User: The target is large ribosomal subunit protein uL22c, or possibly one domain of it: MLKKKKTEVYASGQHISISDDKARRIIDQIRGRSYEETLIILELMSYRACYPILKLVYSAASNARCILGSDKANLVISKAEVNKGTTRKKFQTRARGRSSAIKKATCHITIVVKDISLDEYEDMYPVK

The starting design is an 85-residue minibinder: PSLFERAMRFLEELLSMFIGDEEEVKRQAERFRKLLEENDFESMSEEEIRSKLLEHMSKHGIKNPRLRKAIIRLFILYARRKRAQ

The two are predicted to dock like this:
């Protein structure tokens, strides 16, 4: 009898001050890649928006080490999701008290890493 | 695919982020392929790899410092993985 074993961990960030469209472009570049290649790509892109994503990747890898005992060499980005967050409004006062709104997009990002060295199933000993 | 083939595919992706001309990407990738075939990077130190790549990239007009850093990291990663085989 086989039981599914935990091989994935995640990290998520909420209210990240980047647009969901920009975040998705970055996330599409890293989905499915090894952890080490992901670091190379994110540092290469050097966008201000890459830093929150890079921090989440670091956090997911740290969680994999703590929870699964994983070596970073065995990690891949198995899933990556971006959800639209609330739009922040910033107001500027203009002449005669009139204001204009500047909209600041936010998003929520989830990064899932998988340890490809772990078996997804393990045998269970008989219980009776 | 082989470790060499995966490294070359990733290299082409890195190049294509900075080089818009697909033909130039192919030409540069072929030059790096020959460099990998002509040199035993798994026996080289990180400093030797970095020095060899900087020389190569200067000769062939790759000047963007972020791209240079990414390519150096890729080849160091390749050398480590090949030693581990």
């Amino acid at each position: 009898m086989l039981k599914k074993k935990k091989t994935e961990v995640y990290a998520s960030g909420q209210h990240i001050s980047i647009s969901d469209d920009k975040a998705r472009r970055i996330i599409d570049q890293i989905r499915g890649r090894s952890y080490e290649e992901t670091l190379i790509i994110l540092e290469l892109m050097s966008y201000r928006a890459c830093y929150p994503i890079l921090k989440l990747v670091y956090s997911a890898a740290s969680n994999a080490r703590c929870i699964l005992g994983s070596d970073k060499a065995n990690l891949v980005i198995s899933k990556a999701e971006v959800n639209k967050g609330t739009t922040r409004k910033k107001f500027q006062t203009r002449a005669r008290g009139r204001s204009s709104a500047i909209k600041k997009a936010t998003c929520h990002i989830t990064i899932v890493v998988k340890d490809i060295s772990l078996d997804e199933y393990e045998d269970m000993y008989p219980v009776k | 695919p082989s470790l060499f083939e995966r490294a070359m595919r990733f290299l082409e992706e890195l190049l294509s982020m900075f080089i818009g001309d697909e033909e130039e990407v192919k030409r540069q990738a072929e030059r790096f392929r020959k460099l990998l075939e002509e040199n035993d990077f798994e026996s080289m130190s990180e400093e030797e790899i970095r020095s060899k790549l900087l020389e190569h990239m200067s000769k062939h007009g790759i000047k963007n410092p972020r791209l240079r850093k990414a390519i150096i990291r890729l080849f160091i990663l390749y050398a480590r993985r090949k030693r581990a085989q």

Where do they meet?

Reply: The site is a helical stretch of the target and its flanking loops. Target Ile40, Ile41 and Leu44 form a hydrophobic patch, bordered by Arg33, Ser34, Glu36, Glu37 and Glu43. The binder covers it with Phe10, Glu13, Leu14, Met17 and Phe18 from helix 1, and Arg66, Ala70, Arg73, Leu77 and Arg81 from helix 4. Every structure and every effect on binding here comes from computation, and none is measured.

User: The starting sequence is our working design. If I introduce Arg73Met, does predicted binding go down?

Reply: Yes, it drops sharply. Binder Arg73 lies against target Ile40 and forms a salt bridge with Glu43. Methionine is similarly long and flexible but uncharged, so it cannot make that bridge, and the design has no reliable placement on the target.

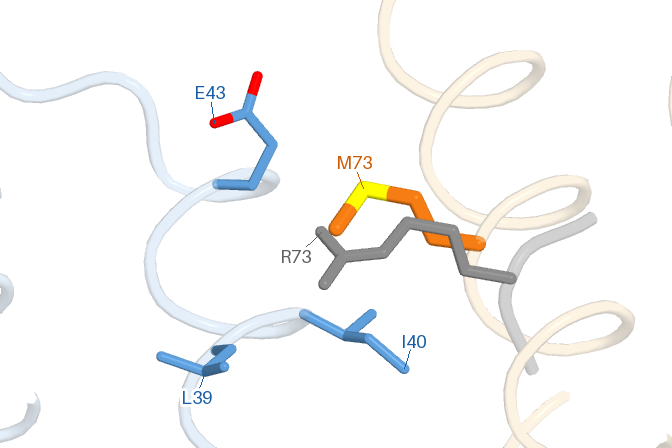
Arg73Met near target Leu39, Ile40 and Glu43, with the old side chain gray, the new one orange and target residues blue. Dashes in these pictures mark polar contacts in a single prediction; the text counts only contacts that most of the models share.

User: Is the binder predicted to bind better with Arg73Ile?

Reply: No, much worse. Isoleucine is shorter, branched near the backbone and offers target Glu43 no charge. The binding arrangement is again uncertain, so its new contacts cannot be read.

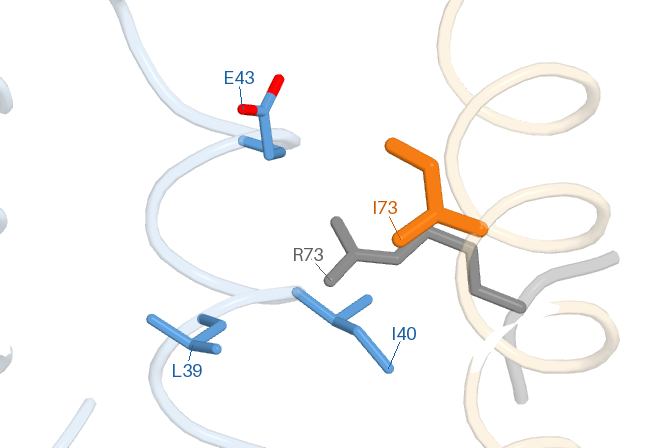
Arg73Ile beside target Leu39, Ile40 and Glu43.

User: True or false: compared with the working design, Arg66Leu changes predicted binding very little.

Reply: False; it deteriorates. Binder Arg66, on helix 4, rests on target Leu44 and hydrogen-bonds to its backbone. A leucine side chain cannot donate that bond, which may be why no dependable complex emerges.

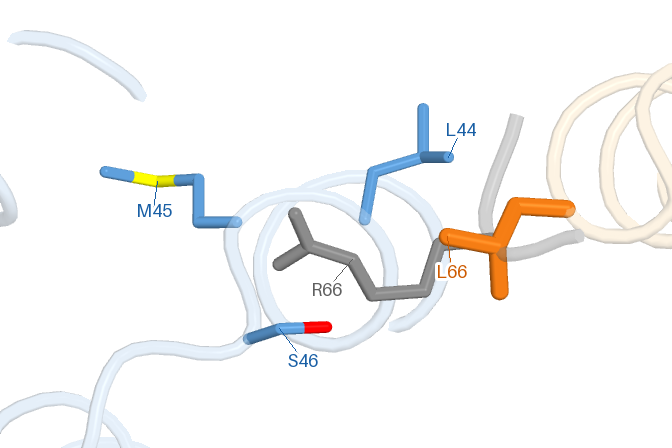
Arg66Leu with target Leu44, Met45 and Ser46.

User: If I put in Arg73Tyr, should I expect binding to fall?

Reply: Yes, steeply. Tyrosine's hydroxyl can hydrogen-bond, but it sits on a rigid ring and supplies no positive charge for target Glu43. The binder's position becomes unclear.

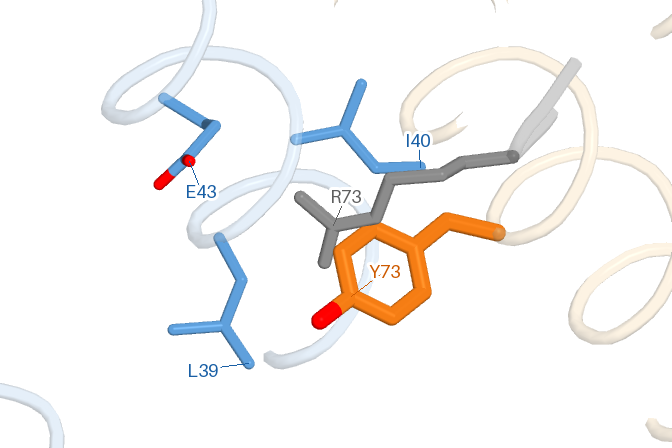
Arg73Tyr near target Leu39, Ile40 and Glu43.

User: Does Arg73Trp give better predicted binding?

Reply: No, worse. Tryptophan lies across target Leu39, Ile40 and Glu43, while binder Lys69 takes over the salt bridge to Glu43 and binder Leu77 reaches Ile40. However, binder Leu14 and Ala70 lose target Leu44, and binder Arg81 loses its hydrogen bond to target Ser34. The large ring seems to gain local contact at the expense of the wider fit.

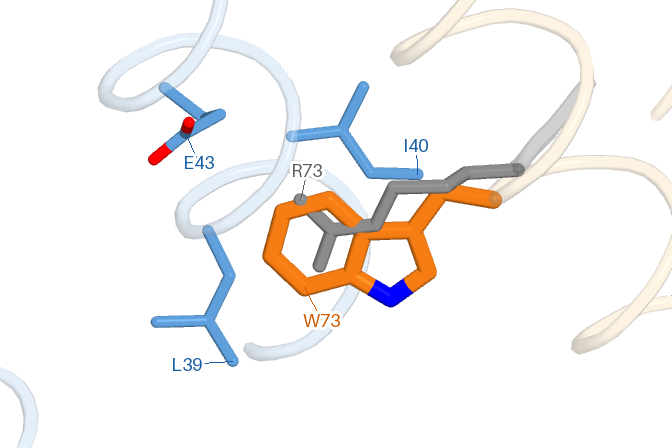
Arg73Trp alongside target Leu39, Ile40 and Glu43.

User: True or false: Arg66Tyr leaves predicted binding much as it is.

Reply: False; it deteriorates badly, with no trustworthy model of the complex. Tyrosine can donate a hydrogen bond, but its stiff ring probably cannot reproduce arginine's approach to the backbone of target Leu44.

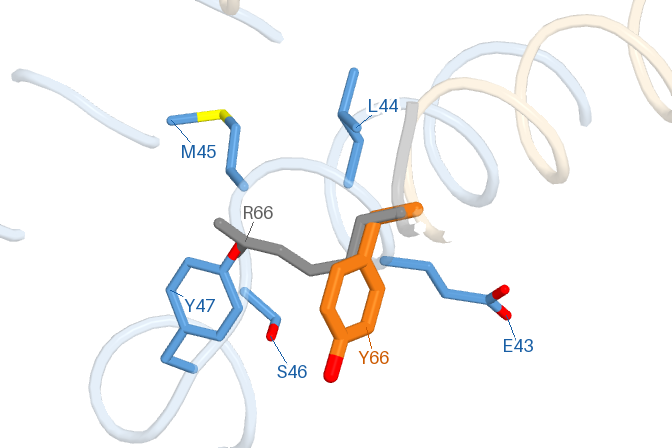
Arg66Tyr with target Glu43, Leu44, Met45, Ser46 and Tyr47.

User: So if I introduce Arg66Val, does predicted binding go down?

Reply: Yes, a long way, and the placement is again unresolved. Valine is short and has no donor for the target's Leu44 backbone. Together, the replacements suggest that this position needs a long, flexible side chain with a polar tip.

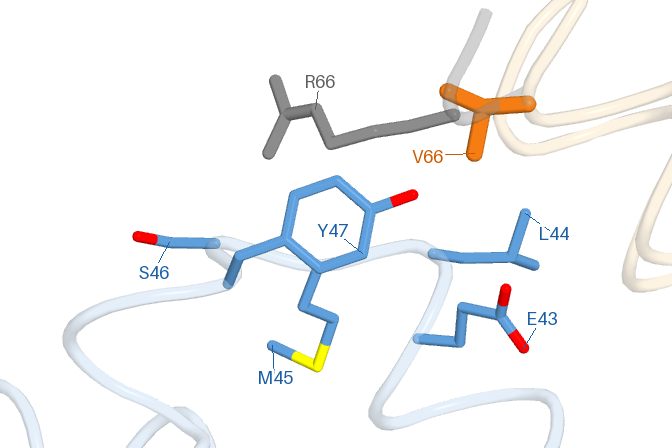
Arg66Val beside the target stretch from Glu43 to Tyr47.

User: Is the binder expected to bind better with Glu13Leu?

Reply: No, about the same. Binder Glu13, on helix 1, forms a salt bridge with target Arg33. Leucine gives that up and only grazes target Gln29, Arg33 and Ile41, so this bridge appears dispensable. With no clear gain, Glu13 stays.

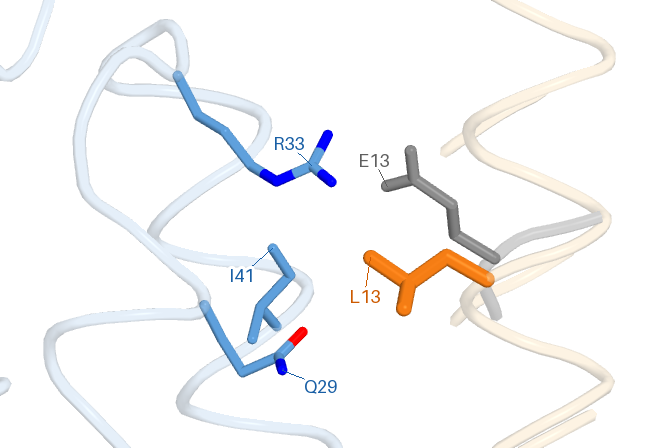
Glu13Leu near target Gln29, Arg33 and Ile41.

User: True or false: Phe10Tyr makes very little difference to predicted binding.

Reply: False; it deteriorates severely. Binder Phe10, on helix 1, nestles among target Arg33, Glu37, Ile40 and Ile41. Tyrosine adds just a hydroxyl, yet the complex becomes uncertain. The spot may lack room for that group, or a partner to repay the cost of burying it.

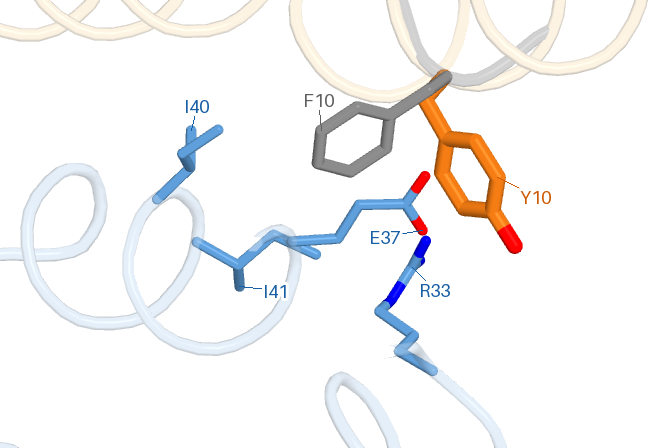
Phe10Tyr laid onto the earlier design's pose, with target Arg33, Glu37, Ile40 and Ile41.

User: If I introduce Leu74Ala, does predicted binding drop?

Reply: No, it goes up substantially. Binder Leu74, on helix 4, only brushes target Ile40, and alanine does the same, so the contacts at this position do not explain the gain. A smaller side chain might let the helices settle more comfortably, and alanine suits a helix well, but that is inference. Leu74Ala is carried forward into the working design.

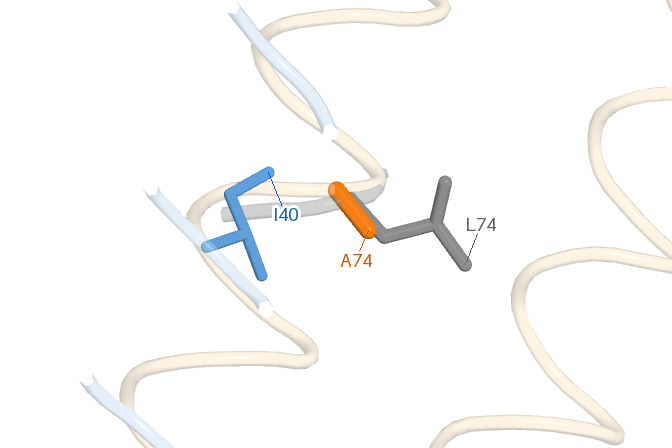
Leu74Ala next to target Ile40.

User: Does that working design bind better in the predictions with Glu13Tyr?

Reply: No, about the same. Tyrosine trades the salt bridge to target Arg33 for a hydrogen bond to Gln29 and packing against Arg33 and Ile41. Position 13 seems tolerant of quite different chemistries, and the extra contact brings no clear benefit. Glu13 remains.

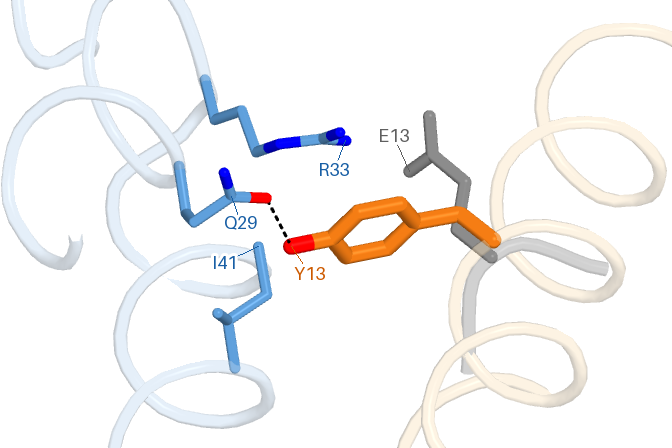
Glu13Tyr with target Gln29, Arg33 and Ile41.

User: True or false: with Ala74 in place, Arg73Met changes predicted binding very little.

Reply: False; it deteriorates greatly here too. This time the contacts are readable: methionine lies against target Leu39 and Ile40, and binder Lys69 bridges to Glu43 in arginine's place. Binder Arg66 also loses the packing it has against target Ser46 in the working design. Apparently a bridge from elsewhere cannot replace Arg73.

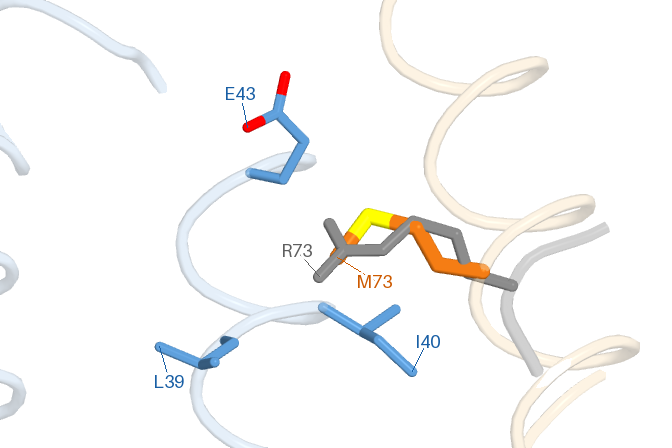
Arg73Met in the Ala74 design, near target Leu39, Ile40 and Glu43.

User: If I make the change Arg81Tyr, does predicted binding go down?

Reply: Yes, heavily. Binder Arg81, far along helix 4, hydrogen-bonds to target Ser34 and forms a salt bridge with Glu37. Tyrosine cannot supply the charge, and the design finds no convincing position on the target.

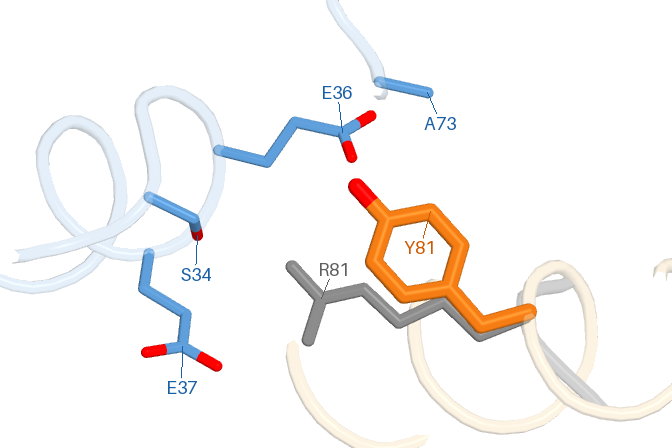
Arg81Tyr laid onto the earlier design's pose, with target Ser34, Glu36, Glu37 and Ala73.

User: Is binding predicted to be better with Arg81Met?

Reply: No, far worse, again without a reliable complex. Methionine keeps much of arginine's reach and flexibility but lacks its charge and hydrogen-bond donors. That points to the charged tip as what matters beside target Ser34 and Glu37.

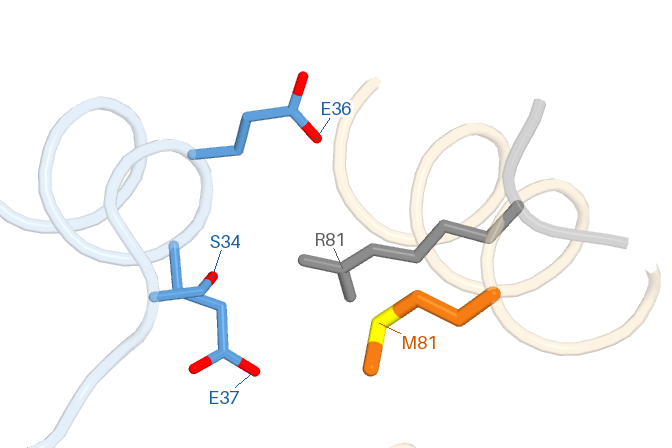
Arg81Met beside target Ser34, Glu36 and Glu37.

User: True or false: Leu77Tyr has very little effect on predicted binding.

Reply: False; it deteriorates sharply. Binder Leu77, on helix 4, rests against target Glu36. Tyrosine keeps that contact and hydrogen-bonds to target Ser34, while binder Arg73 gains a bridge to Glu36 and binder Tyr78 a hydrogen bond to Glu37. But binder Arg81 loses both Ser34 and Glu37, and binder Arg80 loses the salt bridge it makes with Glu36 in the working design. The ring likely displaces interactions worth more than those it adds.

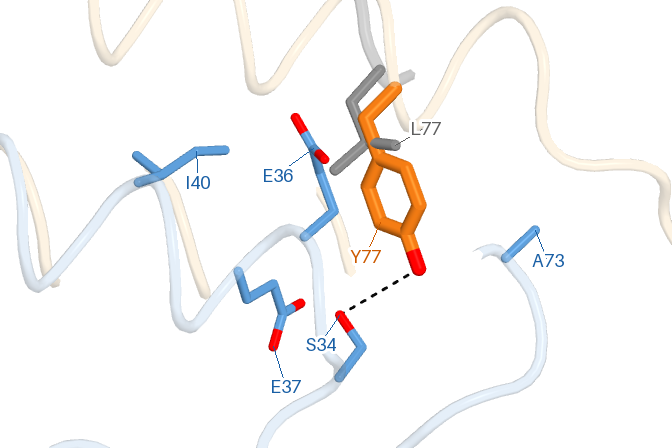
Leu77Tyr among target Ser34, Glu36, Glu37, Ile40 and Ala73.

User: So if I introduce Arg73Leu, is binding expected to go down?

Reply: Yes, it drops. Leucine keeps the packing on target Ile40 but loses the bridge to Glu43, which binder Lys69 again picks up. Every replacement here is uncharged and fares worse, suggesting that the site favors packing and charge from the same side chain.

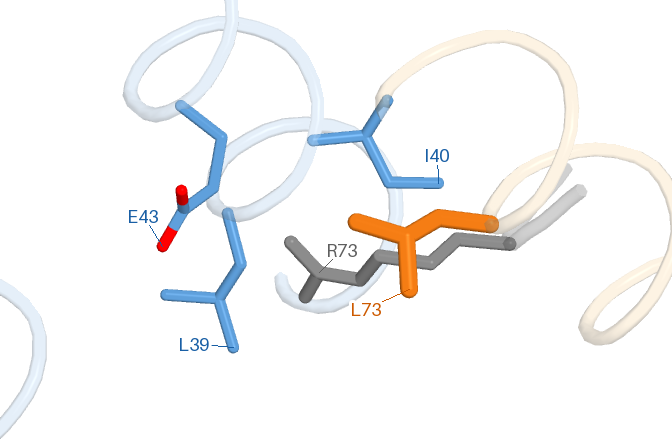
Arg73Leu near target Leu39, Ile40 and Glu43.

User: Does the binder have better predicted binding with Phe10Trp?

Reply: No, much worse. In the working design, binder Phe10 fits against target Glu37, Ile40 and Ile41. With tryptophan, the arrangement can no longer be trusted. Since both larger aromatics do badly, limited space is a plausible explanation.

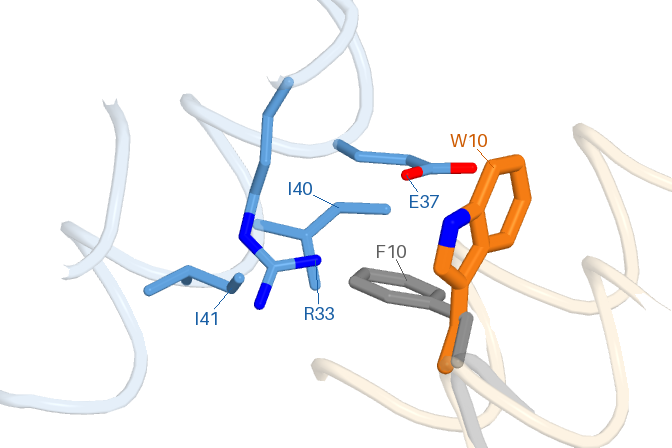
Phe10Trp laid onto the earlier design's pose, with target Arg33, Glu37, Ile40 and Ile41.

User: True or false: Arg80Phe hardly alters predicted binding.

Reply: False; it deteriorates. Binder Arg80, on helix 4, pairs with target Glu36. Phenylalanine gives up that salt bridge and makes only glancing contact with the target's Ala73, probably a poor trade at this acidic edge.

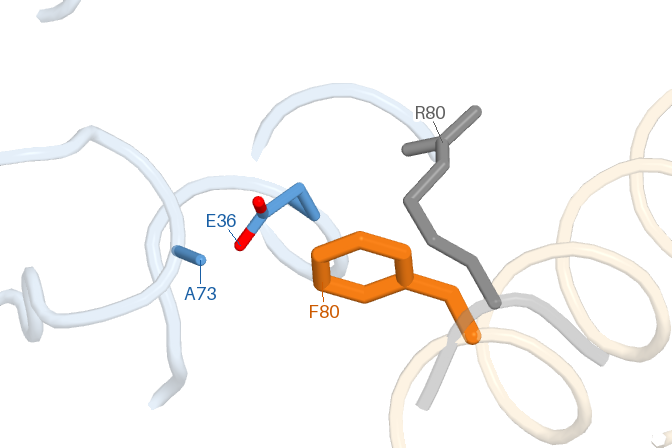
Arg80Phe with target Glu36 and Ala73.

User: If I introduce Phe18Ala, does predicted binding fall?

Reply: No, it goes up. Binder Phe18, on helix 1, leans on target Leu44, whereas alanine makes no lasting contact with the target. Losing a contact does not itself explain a gain. Binder Leu14, Met17 and Ala70 still cover Leu44, so the ring may be unnecessary bulk. Phe18Ala joins the working design.

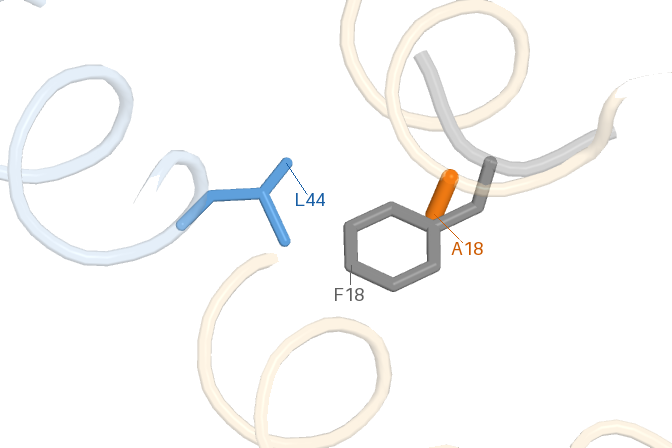
Phe18Ala near target Leu44.

User: Which design comes out best overall?

Reply: The one carrying Leu74Ala and Phe18Ala, which has a confidently modelled interface and is predicted to bind far better than the start. Its sequence is: PSLFERAMRFLEELLSMAIGDEEEVKRQAERFRKLLEENDFESMSEEEIRSKLLEHMSKHGIKNPRLRKAIIRAFILYARRKRAQ

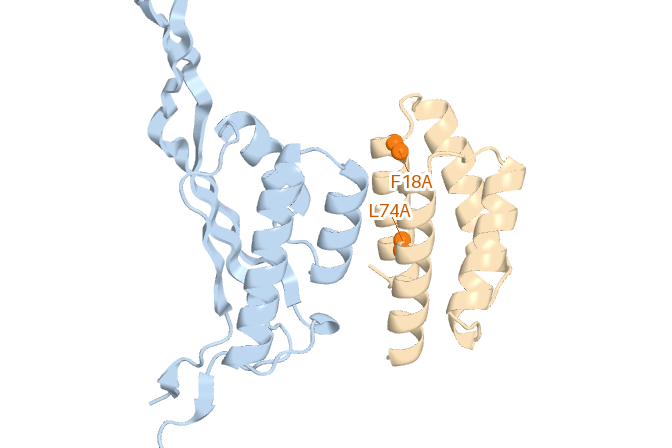
The whole final complex, with the target pale blue, the binder pale orange and the side chains that differ from the start as orange spheres.

User: What does this target want from a binder?

Reply: The predictions favor a closely fitted hydrophobic center bordered by arginines. Binder Phe10, Leu14, Met17 and Ala70 together cover target Ile40, Ile41, Leu44 and Met45. Of these, only position 10 is varied, and it prefers phenylalanine to larger rings.

Along helix 4, binder Arg73 packs on target Ile40 and pairs with Glu43, Arg80 pairs with Glu36, and Arg81 engages Ser34 and Glu37. Binder Arg66 donates a hydrogen bond at the other end of the site, to the target's Leu44 backbone at the start and to Ser46 in the final design. Binder Leu77 sits against target Glu36 without displacing the nearby arginines, while position 13 accepts glutamate, leucine or tyrosine about equally.

The predictions argue against swapping those arginines for hydrophobic or aromatic residues, and against adding bulk at positions 10 and 77. At positions 18 and 74, they favor small alanine over the larger original side chains, even though it makes little or no contact with the target.